The target is a VCBS repeat-containing protein from Bdelloidea, possibly a single domain of it.

Target sequence: MGIFLSYGNGSFALQKTYATGSSPRSIASGDFNNDTILDIVVANSGSDSVSVLFGYSNGSFSNQTTFTTGFESEPYTVAVGHFNKDIFLDIVVVDYGLSNVYVFLGYGNGTFVGESAFTLGFGSSPISLAVADLNNDKQLDFAVVNEGTDNLKILLETC

Starting minibinder sequence: SPPPRFSEEEAERFLEEFVREIREEEGAEIIDARAFQHRNFLILVAIYRDKNGKVKVWIRTLRAQ

Backbone model:
């Protein structure tokens, strides 16, 4: 159910609940279908997936489209960025259950090509992810906080 | 990209208000909450657990005039 709220400064709000997978844990945003409207992605730790909600020009969002992160992956954190060298926005998740980083490479049309998984080592149980260009090569790198091994691991994008 | 229509301070205040309203619902627990700015929109997204233990995603979109 959508509700419009006035804030008295000429702003209006639309608000609504949206369905996702089980045990959503993390939220990120980006333009995944190149319509210049911001989309939302959510990591569903309980259903081993991400949900993508495509934005509309009126500020509402589509019903979810889901993409699997793999059996027993338990994704905890989702981030967005350009992981490979193309112009299309990608989705990156940290999989607590599989102790890996899982990448959905975008086609720019709201769909994604199959995953590339990067292991973090047995028992790492990663819980958090930061994305930045850590070595100034204009490629995004990952910093992962591992609960199970109590460390920070850096994954550098290589050419 | 064009500058956002909401200042960072405004976005933070709207996010805090949004989160507070969700918490005032009895039993609600915030799992994650983010504010995203794009064009003339401020998009507030929260994942929360309601008083019945059901996890929900709530989105509030503010449009600047």
């Amino acid at each position: 159910m959508g509700i419009f709220l006035s804030y008295g400064n000429g702003s209006f709000a639309l608000q609504k609940t949206y369905a996702t997978g089980s045990s959503p844990r993390s939220i990120a945003s980006g333009d995944f279908n190149n319509d210049t409207i911001l989309d939302i992605v959510v990591a569903n730790s309980g259903s081993d997936s991400v949900s993508v909600l495509f934005g509309y020009s009126n500020g509402s969002f589509s019903n979810q489209t889901t993409f699997t992160t793999g059996f027993e992956s338990e994704p905890y954190t989702v981030a967005v960025g350009h992981f490979n060298k193309d112009i299309f926005l990608d989705i990156v998740v940290v999989d607590y259950g599989l102790s890996n980083v899982y990448v959905f490479l975008g086609y720019g049309n709201g769909t994604f090509v199959g995953e590339s998984a990067f292991t973090l080592g047995f028992g790492s149980s990663p819980i958090s992810l930061a994305v930045a260009d850590l070595n100034n090569d204009k490629q995004l790198d990952f910093a992962v906080v591992n609960e199970g091994t109590d460390n920070l691991k850096i994954l550098l994008e290589t050419c | 990209s064009p500058p956002p229509r909401f200042s960072e301070e405004e976005a933070e205040r709207f996010l805090e208000e949004f989160v507070r309203e969700i918490r005032e619902e009895e039993g609600a627990e915030i799992i994650d909450a983010r504010a995203f700015q794009h064009r003339n929109f401020l998009i507030l997204v929260a994942i929360y657990r309601d008083k019945n233990g059901k996890v929900k995603v709530w989105i509030r979109t503010l449009r600047a005039q």

All structures and outcomes here are computed rather than measured, with each effect judged by comparing predicted interfaces.

## Positions 14 and 57

What do Phe14Met and Val57Tyr do to the starting binder? Phe14 rests against target Tyr7, while Val57 pairs its backbone with target Tyr18 and touches Thr20 and Pro24.

The modelled interface deteriorates sharply, and the binder has no reliable placement. Tyrosine may be too large for the valine's site, or the lost phenylalanine ring may matter. The starting sequence remains the working design.

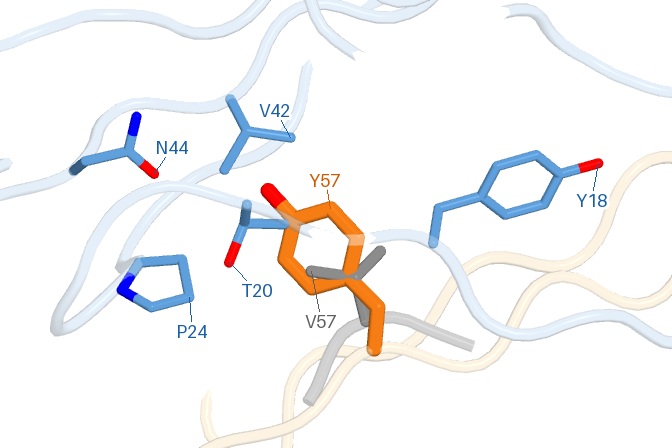
Val57Tyr near target Tyr18, Thr20 and Pro24, with the old side chain gray, the new one orange and target residues blue. Throughout, dashed lines are the polar contacts of just the one model drawn; the discussion ignores those that don't recur across predictions.

## Position 61

How does Thr61Trp fare? Binder Thr61 pairs its backbone with target Leu14, lies against Gly59 and hydrogen-bonds to that glycine's backbone.

A large deterioration follows, leaving the modelled complex uncertain. Tryptophan lacks threonine's hydroxyl and probably finds little room so near the target's backbone. Thr61 stays.

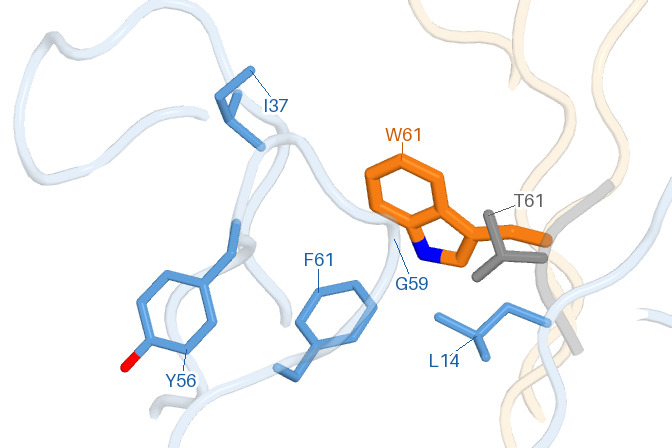
Thr61Trp near target Leu14, Gly59 and Phe61.

## Positions 31 and 45

What happens with Ile31Tyr and Val45Phe? Binder Ile31 touches target Arg25, and Val45 sits against target Ile27 and Ile40.

The modelled interface deteriorates greatly, with no dependable binding arrangement, and both mutations are dropped. A ring at 45 could crowd the target's isoleucines, though the tyrosine may also be responsible.

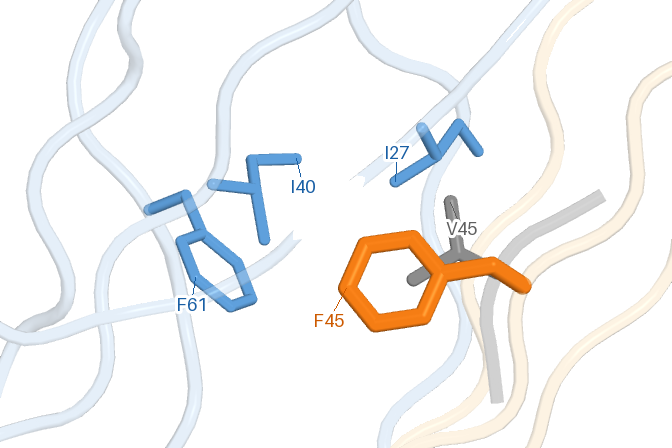
Val45Phe beside target Ile27, Ile40 and Phe61.

## Position 38

What is the effect of His38Asn? Binder His38 lies along target Thr36, Ile37 and Leu38, hydrogen-bonding to the backbone of Thr36.

The modelled interface improves, and this becomes the working design. Asn38 touches only Leu38, and several other contacts disappear, including the hydrogen bond from binder Arg39 to target Thr36. A smaller polar residue may suit this loop, but the contacts alone do not explain the gain.

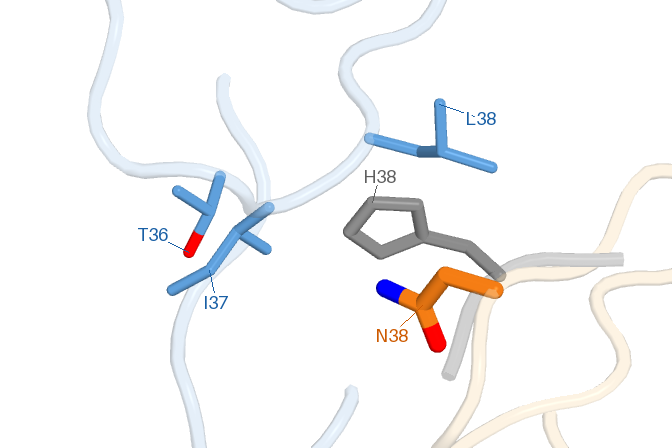
His38Asn beside target Thr36, Ile37 and Leu38.

## Positions 59 and 61

What comes of pairing Ile59His with Thr61Met? Binder Ile59 pairs its backbone with target Lys16 and meets the rings of Tyr18 and Phe61. Binder Thr61 hydrogen-bonds to the backbones of target Leu14 and Gly59.

Here the modelled interface deteriorates, so neither is kept. Backbone pairing survives, and His59 adds a hydrogen bond to target Gly59, but Met61 loses the threonine's side-chain bonds. That loss, or placing a polar histidine against aromatic rings, could account for the decline.

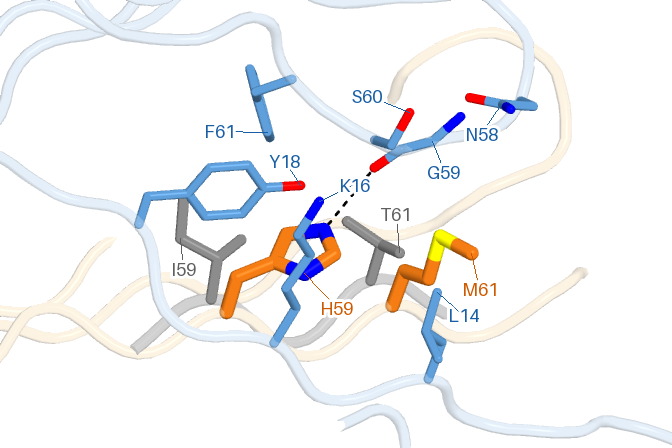
Ile59His and Thr61Met among target Leu14, Lys16, Tyr18, Gly59 and Phe61.

## Positions 34 and 37

How does the binder respond to Arg34Glu and Gln37Met? Its Arg34 leans on target Ile27, while Gln37 only grazes target Leu38.

The modelled interface deteriorates, and the pair is discarded. Both new residues make much the same contacts as the old ones. Reversing the charge at 34 may be unfavorable on this acidic target, but that mutation is not tested alone.

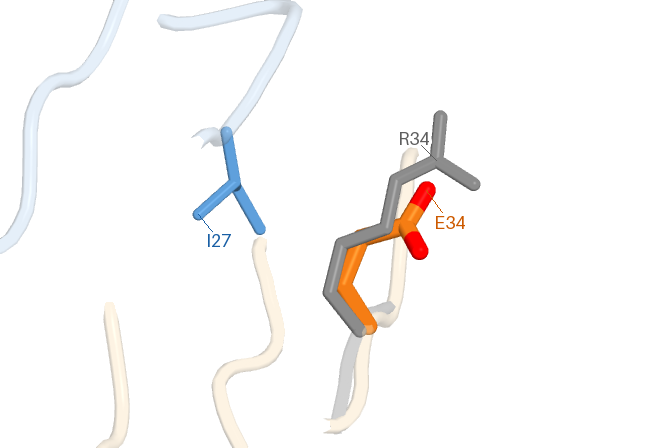
Arg34Glu next to target Ile27.

## Position 38 again

What does Asn38Ile do? In the working design, binder Asn38 rests against target Leu38.

The deterioration is severe, and the model no longer places the binder with confidence. Histidine and asparagine both allow a defined complex, so this site probably prefers a side chain that can hydrogen-bond to a branched, purely hydrophobic one. Asn38 remains.

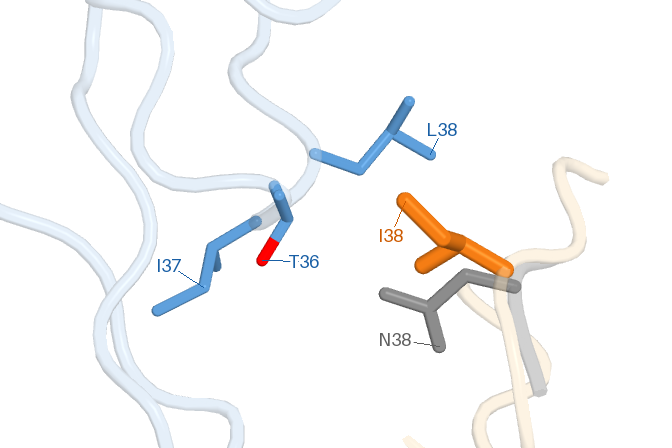
Asn38Ile near target Thr36, Ile37 and Leu38.

## Positions 19 and 58

Where do Val19Leu and Trp58Met lead? Val19, in the binder's helix, has no lasting target contact, whereas Trp58 spreads across target Gln15, Lys16 and Thr17.

Together they improve the modelled interface and enter the working design. Leu19 stays clear of the target, and Met58 touches only Gln15. Nearby, binder Arg63 replaces Arg60 in hydrogen-bonding to target Tyr7 and loses its backbone pairing with Phe12. Leucine may steady the helix, or methionine may fit the strand more easily, but their contributions cannot be separated.

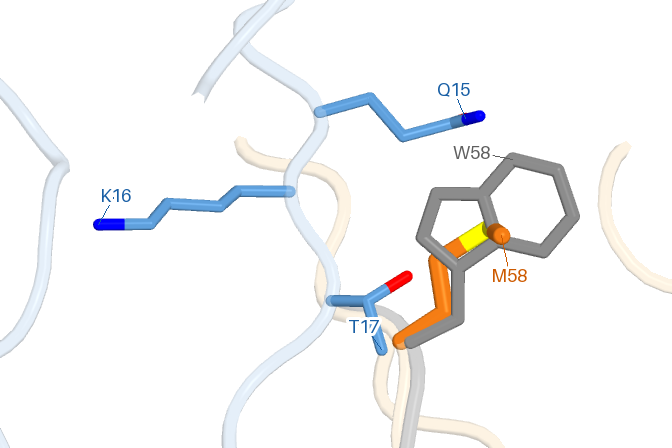
Trp58Met beside target Gln15, Lys16 and Thr17.

## Position 34

What changes with Arg34Lys? The binder's arginine lies against target Ile27.

The modelled interface is essentially unchanged, so Arg34 stays. Lysine touches the same isoleucine, and its long, positively charged side chain appears to be an adequate substitute.

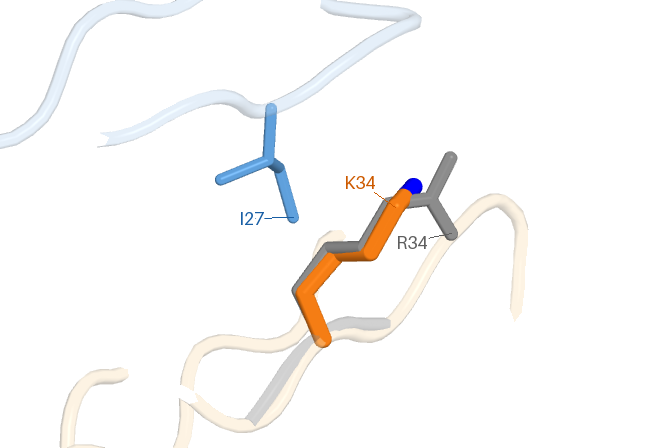
Arg34Lys against target Ile27.

## Positions 45 and 47

What follows from Val45Ser and Ile47Glu? Binder Val45 meets target Ile27 and Ile40, and Ile47 covers the target stretch from Pro24 to Ile27.

The modelled interface deteriorates drastically, and no trustworthy complex emerges. The mutations, both dropped, make a hydrophobic patch polar. Burying a hydroxyl and a charge there would probably be costly, though either might be enough.

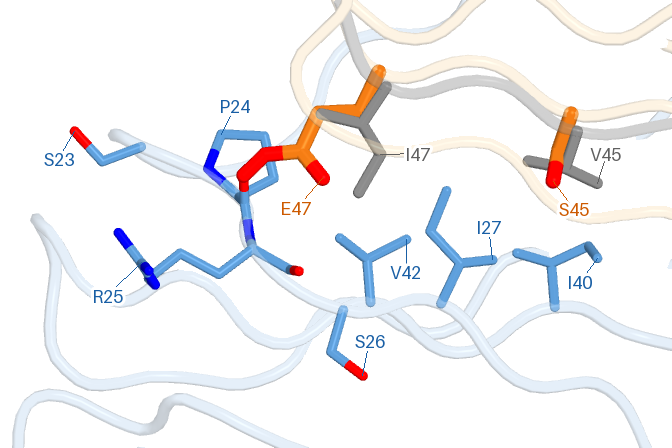
Val45Ser and Ile47Glu facing target Pro24, Arg25, Ser26, Ile27 and Ile40.

## Position 43

How does Ile43Arg affect the complex? Binder Ile43 nestles against target Leu38 and Phe61.

It makes the modelled interface deteriorate steeply and is not kept. Arg43 still touches Phe61 and forms hydrogen bonds to the backbones of target Leu38 and Tyr56, while binder Asn38 gains bonds too. These apparently cannot repay the cost of putting a long, charged side chain in a hydrophobic site.

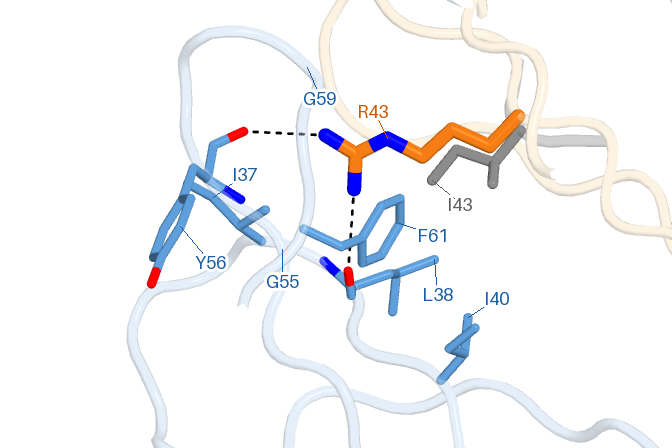
Ile43Arg among target Leu38, Tyr56 and Phe61.

## Positions 18 and 41

What about Phe18Gln with Phe41Thr? Phe18, in the binder's helix, just brushes target Gln15, and Phe41 lies on the target loop of Ser57, Asn58 and Gly59.

The result is a deterioration of the modelled interface, and the working design stands. Gln18 grazes target Ala13, Thr41 scarcely reaches Gly59, and binder Phe36 loses touch with target Ile27 and Ala28. Threonine may be too small or polar here, or removing Phe18 may loosen the binder's own core.

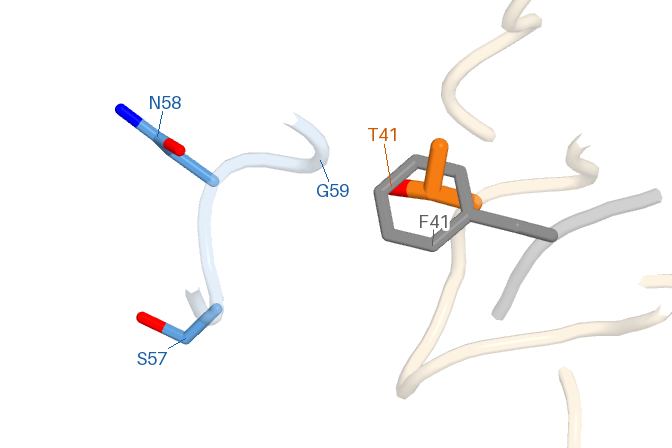
Phe41Thr beside target Ser57, Asn58 and Gly59.

## Position 56

What is the result of Lys56Gln? Binder Lys56 makes only glancing contact with target Thr17.

The modelled interface holds about level, and Lys56 is retained. Glutamine has no persistent target contact, although binder Met58 now reaches Thr17. The charge at this peripheral position seems to matter little.

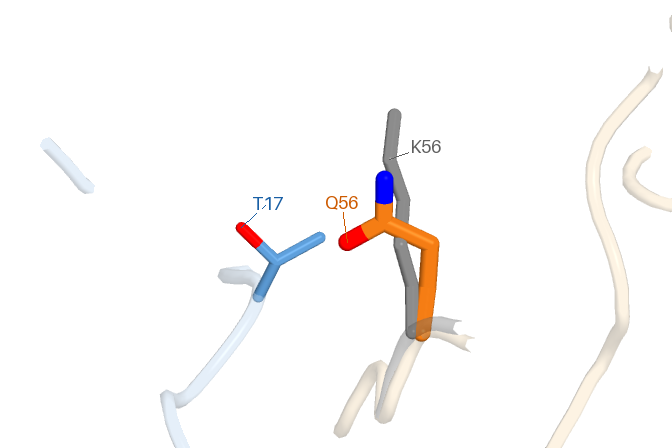
Lys56Gln near target Thr17.

## Positions 36 and 58

How do Phe36Trp and Met58Gln perform together? Binder Phe36 sits on target Ile27, Ala28, Ser29 and Ile40, and Met58 touches target Gln15.

The modelled interface deteriorates substantially, so both are set aside. Trp36 keeps those contacts and hydrogen-bonds to Ser29, and Gln58 bonds to Gln15, but binder Asn38 loses contact with target Leu38. The larger ring may disturb the fit, or position 58 may prefer a nonpolar residue. The added hydrogen bonds do not compensate.

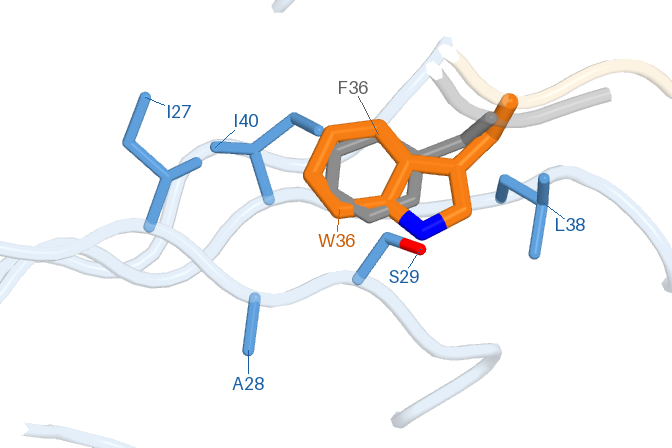
Phe36Trp over target Ile27, Ala28, Ser29 and Ile40.

## Positions 41 and 54

What do Phe41Leu and Lys54Glu bring? Binder Phe41 covers target Ser57, Asn58 and Gly59, while Lys54 has no regular contact with the target.

With this pair the modelled interface improves, giving a new working design. Leu41 lightly touches target Tyr56, Ser57 and Gly59, Glu54 stays out of contact, and binder Asn38 gains a hydrogen bond to the backbone of target Leu38. Leucine may let the neighboring residues settle while keeping hydrophobic character that threonine lacks, but the charge reversal could also contribute.

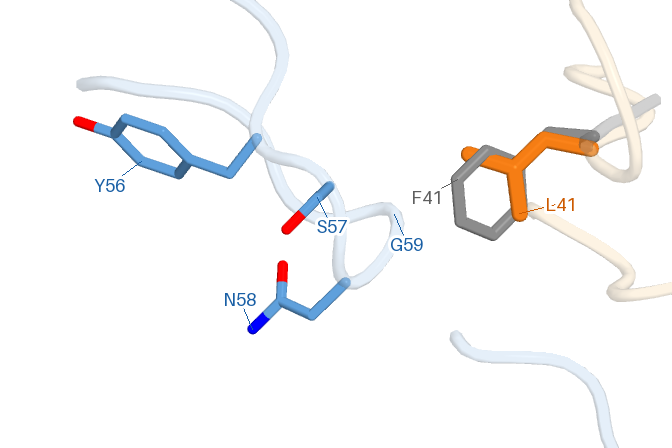
Phe41Leu beside target Tyr56, Ser57, Asn58 and Gly59.

## Positions 26 and 34

What happens when Glu26Tyr accompanies Arg34Lys? Glu26, in the binder's helix, makes no sustained target contact, and Arg34 rests on target Ile27.

Little changes in the modelled interface, and neither is adopted. Tyr26 does not engage the target, and Lys34 preserves the Ile27 contact, consistent with its neutral effect alone.

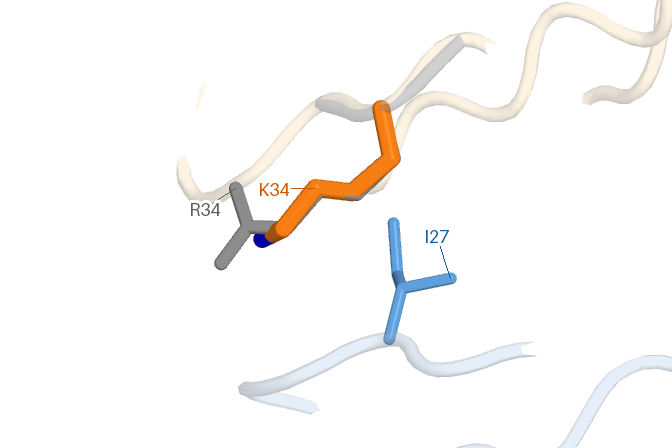
Arg34Lys alongside target Ile27.

## Positions 34 and 63

And Arg34Lys with Arg63Glu? Binder Arg34 touches target Ile27, while Arg63 hydrogen-bonds to the backbones of target Ser57 and Asn58.

The modelled interface stays about the same, as does the working design. Lys34 keeps its contact, but Glu63 gives up those bonds and merely skims target Phe12. Arg63's bonds, which shift between designs, therefore seem dispensable.

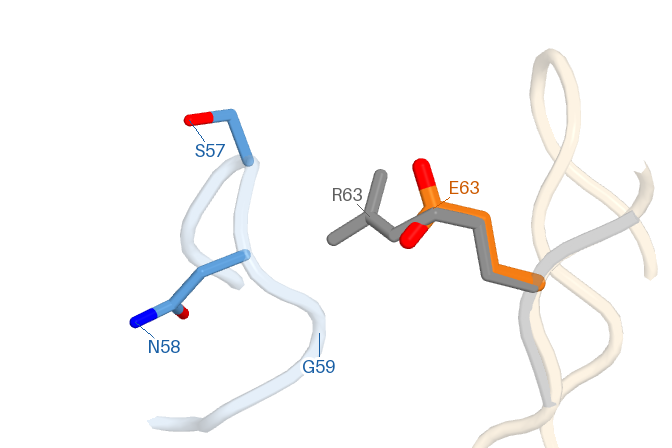
Arg63Glu near target Ser57, Asn58 and Gly59.

## What the predictions favor

The best design carries Val19Leu, His38Asn, Phe41Leu, Lys54Glu and Trp58Met. Its interface is confidently predicted and greatly improved over the start.

Final sequence: SPPPRFSEEEAERFLEEFLREIREEEGAEIIDARAFQNRNLLILVAIYRDKNGEVKVMIRTLRAQ

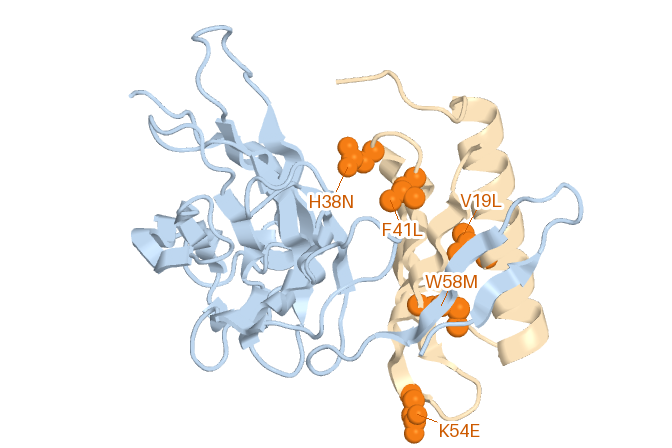
The final complex, with the target pale blue, the binder pale orange and side chains that differ from the start as orange spheres.

The predictions favor a binder strand that pairs with the target's strand edge, joining binder Val57, Ile59 and Thr61 to target Tyr18, Lys16 and Leu14. Compact side chains appear to suit it, hydrophobic at 57 and 59 and hydrogen-bonding at 61. Beside it, binder Phe36, Ile43, Val45 and Ile47 cover a largely hydrophobic surface that includes target Pro24, Ile27, Ile40 and Phe61. The models favor keeping these residues nonpolar and near their present size, although only position 43 among them is tested alone.

At the rim, the predictions favor a small polar asparagine at binder position 38 and accept either arginine or lysine at 34. Leucine at 41 and methionine at 58 belong to improved designs, each alongside another mutation. Positions 26, 56 and 63 appear tolerant.

The models argue against tryptophan at 61, isoleucine at 38 and arginine at 43. Paired mutations also suggest avoiding larger rings or polar groups in the hydrophobic center, where fit and matching chemistry seem to count for more than extra hydrogen bonds.